Researcher: The target is the urease accessory protein UreE from Pseudomonadota: MLILNQRTQQLATDSVALAYDERKRSRLKVTLASGAEAGIFLERGDHLHGGDKLAAEDGSAVVEILAAPEKLIEAIADSPLLFARAAYHLGNRHVPVQILPTENGGKLRFQTDHVLAEMVRGLGCSVSDAEAPFQPESGAYGGGHHHGDESATDLHNPGHGPHRSVPKIHEFKPR

The starting nanobody, numbered sequentially along its chain, is: QVQLVESGGGLVQPGRSLRLSCAASGYTLPFALAAWYRQAPGKQRELVASIISDGRIDYADSVKGRFTISRDNGKNTVYLQMNSLKPEDTAVYYCNVNGSEYWGQGTQVTVSS

Predicted complex (target, then binder):
Amino acid sequence: MLILNQRTQQLATDSVALAYDERKRSRLKVTLASGAEAGIFLERGDHLHGGDKLAAEDGSAVVEILAAPEKLIEAIADSPLLFARAAYHLGNRHVPVQILPTENGGKLRFQTDHVLAEMVRGLGCSVSDAEAPFQPESGAYGGGHHHGDESATDLHNPGHGPHRSVPKIHEFKPR
Amino acid sequence: QVQLVESGGGLVQPGRSLRLSCAASGYTLPFALAAWYRQAPGKQRELVASIISDGRIDYADSVKGRFTISRDNGKNTVYLQMNSLKPEDTAVYYCNVNGSEYWGQGTQVTVSS
């Protein structure tokens, strides 16, 4: 079993597709595209994004992480104000949200949840099911190296929420 | 350099079947993720089906039970079997592998009387 524990910029020699909840884990056993088995071992709070690469400890492989498509809810707002309101209410509930701008408003994607779907529909969004890679917004300080394993759904700059005022710079130091 | 070539589209009557193929070249690695997308005129491109290397498959609700994605890793080929076609399936169909930024020209599927 390969041990994947080092981030790298080297060219990939293998790959694996993972959904968002899998990419949040600090320890995960995976089957690579080649059929090889590997263990991913990262520090707690260190999340994987599509495009990230991990080197095997023994130097035998470089594995690219791909974001696997998954079931999502898509809310479409047809004005900037509606878009901002929908994002605010989802962020208030600490929902991981992917933000996709449009000409007249925006699209918000989040993991399937009937209550959240009804909430954004009630605000005036058009709501539908979607199957897509999910890469939600990271926290305002970009690292997510804080010890909370909460999703980085806060889209606003440093003036929001308690974790924004608490995550000290030292929590984002490279490890 | 990555190249994706879709084929197998055409004009068919409702209720008929088509099998799409996607040949990928320029890859030196097995596919971790293979997917089919479609885009109807004036609409956004949407995911139709995907398959990842551990065997998990996902389908859009609108095609579930009618379409089947498969792959042949030995030939770097991805397939989409489309059964019970409906007029709303009319679109250009594109494949994508490993989330490549490169797209082929697609293959047109038209379902009409």

Modeller: All structures and binding outcomes here are computed predictions, not measurements.

Researcher: Would Ala32Ile hurt how this binder sticks to the target?

Modeller: Yes, it's predicted to hurt badly. Ala32, in the binder's CDR1 loop, rests against target Ser15 and Val16. With isoleucine, no reliable binding arrangement emerges. That spot probably has room for a methyl group but not a bulky, branched side chain. The starting design remains the parent, the best so far and the base for new mutations.

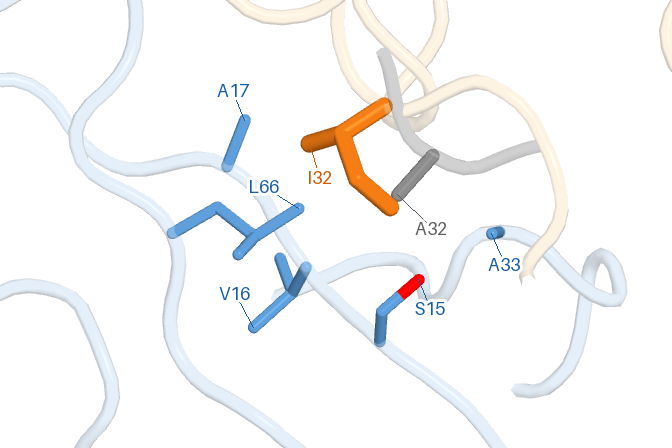
Ala32Ile near target Ser15, Val16 and Leu66, with the old side chain gray, the new one orange and target residues blue. Each close-up shows one of several predicted models, with close polar atoms joined by dashes; the text goes by what most predictions agree on, which may be fewer bonds.

Researcher: Does Pro30Gly/Tyr59Phe gain or lose affinity compared with the parent?

Modeller: It loses a great deal of predicted affinity. Pro30 in CDR1 lies against target Ala33 and Ser34, while Tyr59 in CDR2 only grazes target Glu131. Without the proline ring and the tyrosine hydroxyl, the binder cannot be placed with confidence. This design doesn't separate the two effects.

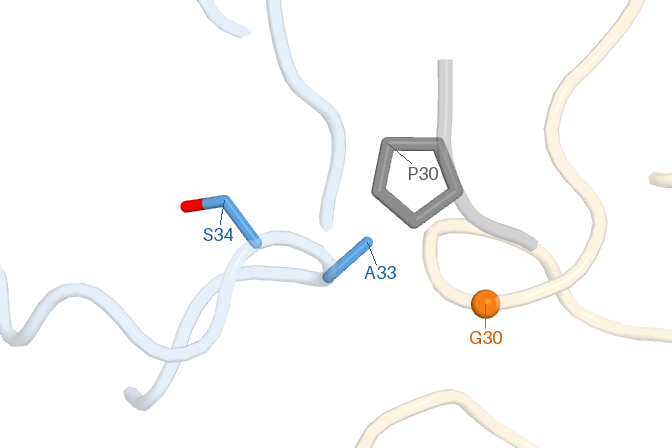
Pro30Gly laid onto the parent's pose, beside target Ala33 and Ser34.

Researcher: Can I order Arg56Phe without worrying about losing binding?

Modeller: No, binding is expected to drop sharply. Arg56 in CDR2 forms a salt bridge with target Glu22, and the mutant has no dependable bound structure. An uncharged aromatic ring is plausibly a poor neighbour for that carboxylate.

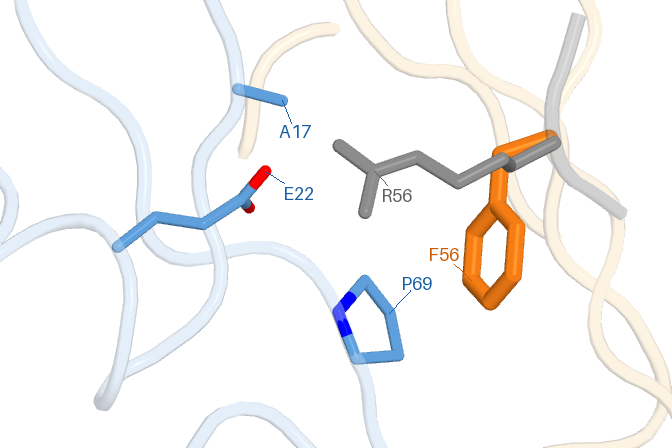
Arg56Phe laid onto the parent's pose, with target Ala17, Glu22 and Pro69.

Researcher: Would Pro30Arg/Asp58Ile weaken binding?

Modeller: Yes, the predicted loss is large. Asp58 in CDR2 sits near another negative charge, target Glu131, so isoleucine could relieve some repulsion. But arginine also replaces the compact proline that meets target Ala33 and Ser34. No convincing complex results, and either mutation could be responsible.

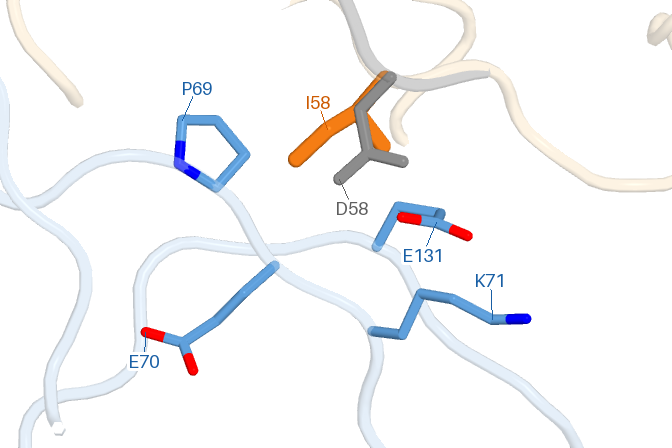
Asp58Ile laid onto the parent's pose, near target Glu70, Lys71 and Glu131.

Researcher: Explain whether Pro30Gly alone gains or loses affinity.

Modeller: It loses heavily in the prediction. Even with Tyr59 intact, the binder has no clear placement, so this mutation is damaging by itself. Glycine lacks the ring that touches target Ala33 and Ser34, and it probably loosens a loop that proline holds in shape.

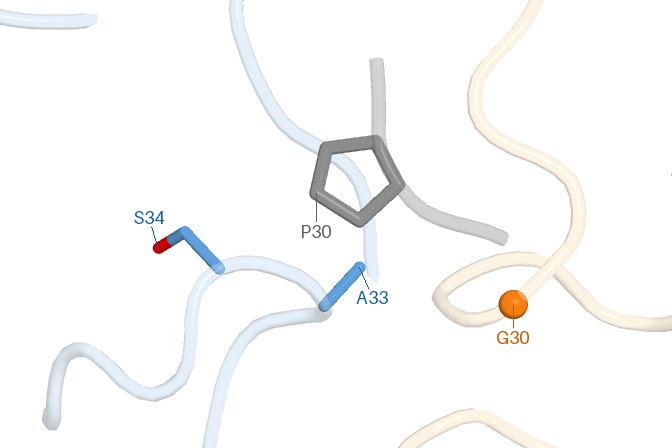
Pro30Gly superimposed on the parent's pose, with target Ala33 and Ser34.

Researcher: Can I order Ile52Val/Asn98Gly and expect to keep binding?

Modeller: No, predicted binding falls steeply. Ile52 in CDR2 contacts target Ala17, and Asn98 in CDR3 contacts target Leu66. Both mutations trim side chains, and the binder's position becomes uncertain. Lost packing is a reasonable explanation, though I can't assign it to one site.

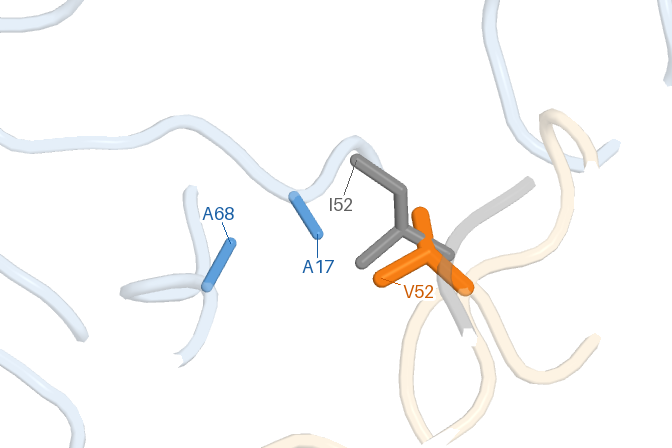
Ile52Val beside target Ala17 and Ala68.

Researcher: Would Pro30Ser/Asp58Lys hurt the binder's hold?

Modeller: Yes, it's predicted to hurt severely. Lysine could in principle turn the repulsion from target Glu131 into attraction, but there is no trustworthy complex to show that. Serine meanwhile removes the ring lying against target Ala33 and Ser34. Given the glycine result I suspect the lost proline, though the lysine's own effect is unknown.

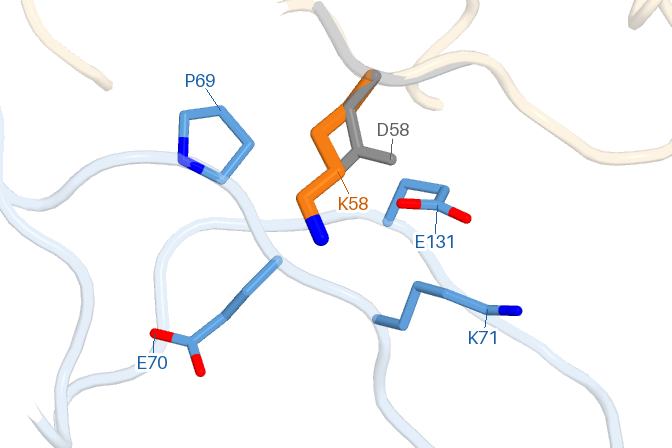
Asp58Lys laid onto the parent's pose, near target Glu70, Lys71 and Glu131.

Researcher: Does Arg56Lys gain or lose affinity against the parent?

Modeller: Neither; predicted affinity is about the same. Arginine's salt bridge to target Glu22 goes, and lysine makes no lasting target contact, so the bridge itself seems dispensable. Since phenylalanine fares so poorly, what matters may be a positive charge or a flexible, water-friendly side chain. The parent keeps Arg56.

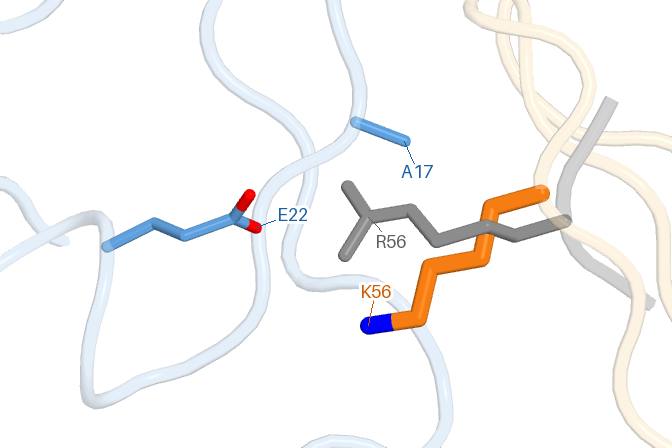
Arg56Lys with target Ala17 and Glu22.

Researcher: Can I order Ala32Asp/Arg56Tyr without risking binding?

Modeller: No, a large drop is predicted, with no credible bound arrangement. Aspartate puts a charge where alanine nestles against target Ser15 and Val16, and tyrosine removes the positive partner of target Glu22. Both echo earlier unfavorable mutations, but their shares here are unresolved.

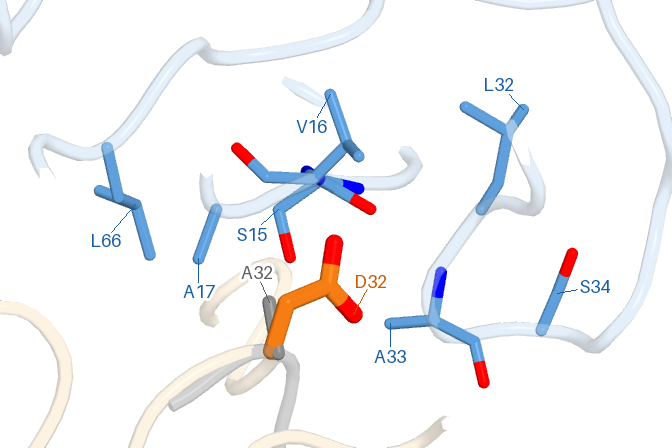
Ala32Asp laid onto the parent's pose, near target Ser15, Val16 and Ala17.

Researcher: Would Ile52Leu hurt how the binder sticks?

Modeller: No, it's predicted to help, actually. This CDR2 side chain trades contact with target Ala17 for contact with target Ala68. Leucine is the same size as isoleucine but branches one carbon farther from the backbone, which may fit better beside these small hydrophobic residues. This design becomes the parent.

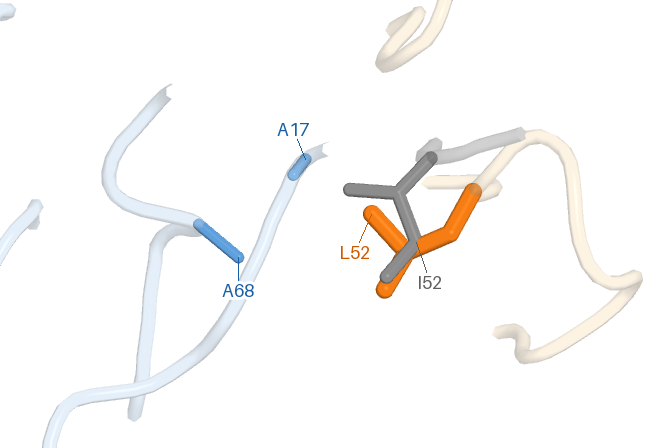
Ile52Leu with target Ala17 and Ala68.

Researcher: Does Pro30Arg gain or lose affinity on this new parent?

Modeller: It loses much of its predicted affinity. The parent's Pro30 leans on target Ala33, whereas the arginine design finds no well-defined position. With glycine also unfavorable, proline's shape or rigidity seems more important than simply having a side chain there.

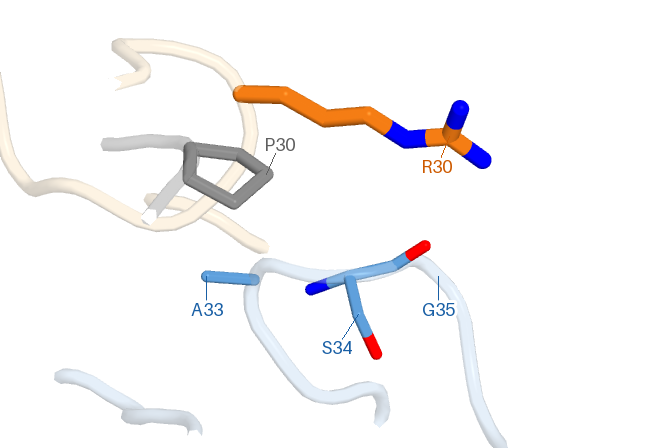
Pro30Arg laid onto the parent's pose, beside target Ala33, Ser34 and Gly35.

Researcher: Can I order Leu52Met without worrying about binding?

Modeller: No, binding is expected to drop. Methionine keeps leucine's contact with target Ala68 and also reaches Ala17. Binder Leu29 and Pro30 pick up target Ala12 and Ser34, respectively. These added contacts don't explain the loss, though holding a flexible methionine still may carry a cost. Leu52 stays.

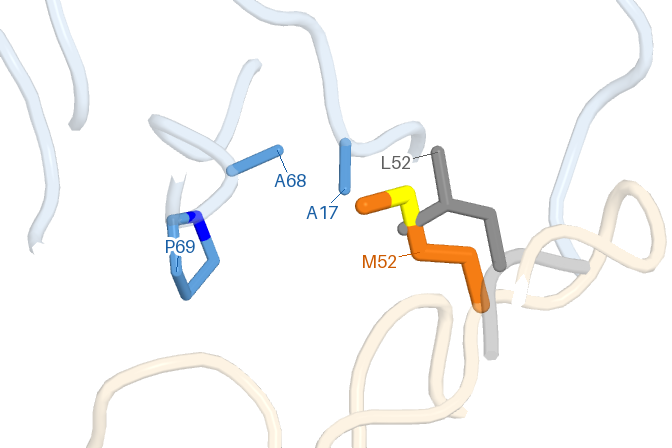
Leu52Met with target Ala17, Ala68 and Pro69.

Researcher: Would Phe31Ile hurt binding?

Modeller: No, it's predicted to improve it. Either side chain at this CDR1 position only brushes target Ala33, but its neighbours gain contacts. Binder Leu29 meets target Ala12, while binder Pro30 touches target Ser34 and forms a backbone hydrogen bond to target Ser15. The smaller residue may let the loop settle closer. Phe31Ile joins Ile52Leu in the parent.

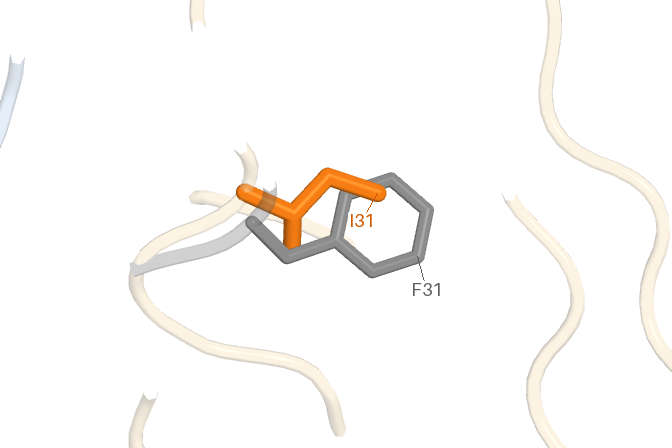
Phe31Ile, with no target residue close enough to be drawn.

Researcher: With Ile31 in place, does Pro30Arg gain or lose affinity?

Modeller: It again loses by a wide predicted margin. Arginine keeps the backbone hydrogen bond to target Ser15 and the contacts with target Ala33 and Ser34. However, proline's contact with target Asp14 disappears, as does that of binder Leu29. The ring apparently helps seat this stretch of loop, and offering a positive charge near an aspartate doesn't compensate.

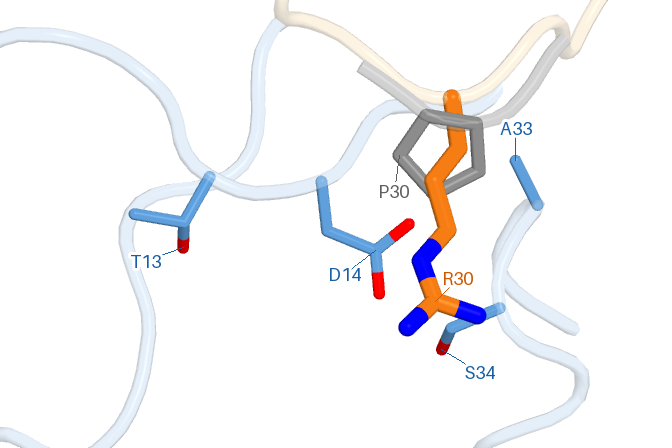
Pro30Arg with target Thr13, Asp14, Ala33 and Ser34.

Researcher: Can I order Ser50Asp/Ser53Asn without losing binding?

Modeller: No, modelled binding is far weaker. In CDR2, the parent's Ser50 has no consistent target contact, and aspartate only skims target Pro69. Asn53 keeps serine's contact with target Ala33 and adds a hydrogen bond to the backbone of target Thr31, but the whole binder shifts. An unpaired charge beside a nonpolar proline could be the cause, though neither mutation is isolated here.

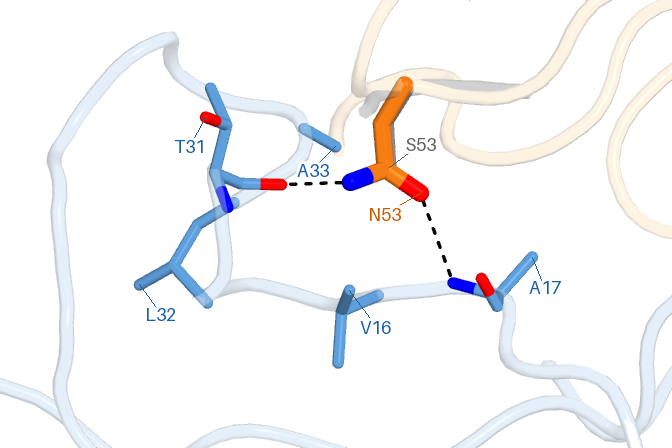
Ser53Asn with the parent laid onto the new pose, near target Thr31, Leu32 and Ala33.

Researcher: Would Ser53Asn/Asp58Ile hurt the binder's grip?

Modeller: No, it's expected to help. Asn53 still touches target Ala33 and now hydrogen-bonds to the backbone of target Thr31 and Leu32, probably thanks to its longer reach. Ile58 replaces a negative charge near target Glu131 with packing against target Glu70, Lys71 and Glu131, whose side chains offer nonpolar stems beneath their charged tips. The gain comes despite binder Asp61 approaching the like-charged target Glu131. Either mutation may contribute, and both carry forward.

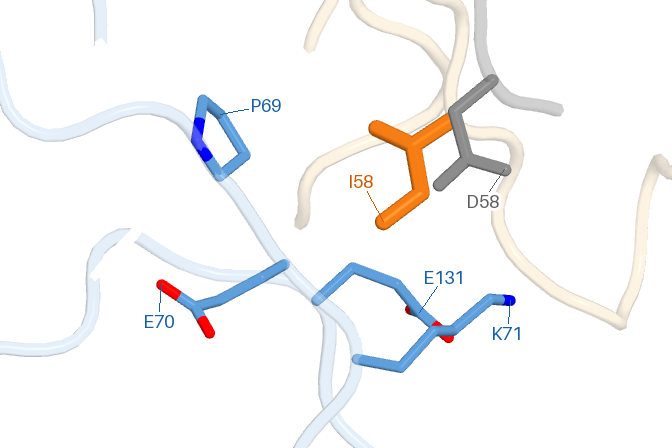
Asp58Ile with target Pro69, Glu70, Lys71 and Glu131.

Researcher: Explain whether Pro30Met/Tyr59Pro gains or loses affinity compared with that parent.

Modeller: It loses a lot of predicted affinity. Met30 retains the backbone bond to target Ser15 and contacts with target Ala33 and Ser34, but gives up target Asp14, as arginine does. Pro59 preserves tyrosine's backbone hydrogen bond to target Lys71, yet neighbouring binder Ile58 loses target Glu70. Removing one proline and adding another may distort both loops. The parent stands.

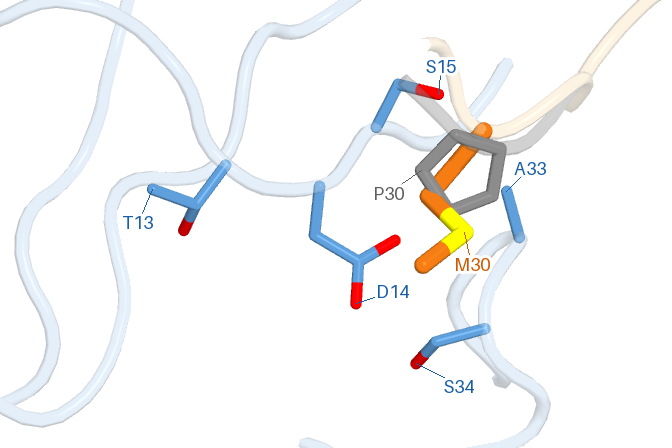
Pro30Met with target Asp14, Ser15, Ala33 and Ser34.

Researcher: Which design is best overall?

Modeller: Phe31Ile/Ile52Leu/Ser53Asn/Asp58Ile, which has a confidently modelled interface and is predicted to bind far better than the start. Its sequence is: QVQLVESGGGLVQPGRSLRLSCAASGYTLPIALAAWYRQAPGKQRELVASILNDGRIIYADSVKGRFTISRDNGKNTVYLQMNSLKPEDTAVYYCNVNGSEYWGQGTQVTVSS

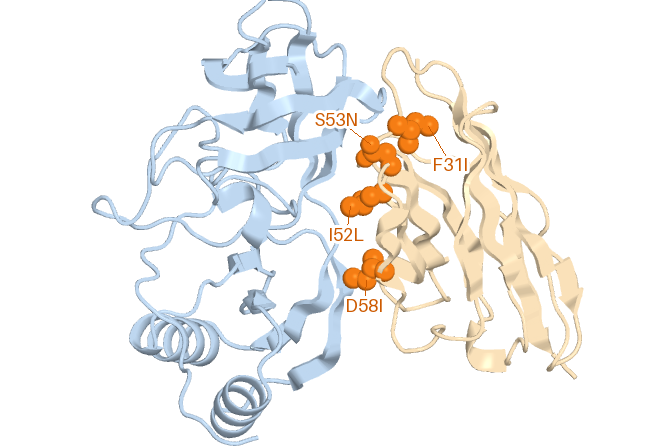
The final complex, with the target pale blue, the binder pale orange and side chains that differ from the start as orange spheres.

Researcher: What does this target want from a binder?

Modeller: The predictions favor a closely fitted CDR1 against target Ala12 to Val16, Ala33 and Ser34. That means keeping hydrophobic Leu29, rigid Pro30 and small Ala32, with Ile31 apparently helping indirectly.

In CDR2 they favor leucine at 52 against target Ala68, and arginine or lysine at 56 near target Glu22. They also favor the combination of an amide at 53, bonding to the target backbone, and a hydrophobe at 58 against target Glu70, Lys71 and Glu131. Binder Leu33, Leu47 and Ser50 gather around target Pro69, and binder Asn98 meets target Leu66. Binder Tyr59 and Asp61 make polar contacts with target Lys71, as binder Gln44 does with target Lys107, though the individual value of these supporting contacts is untested.

The predictions argue against replacing the binder's Pro30, or placing a bulky branched residue at 32, methionine at 52 or an aromatic ring at 56. Aspartate at 32 or 50 and glycine at 98 are suspect, but appear only in double mutants. Added contacts alone are no guarantee of better predicted binding; side-chain shape and the seating of the loops seem to matter more.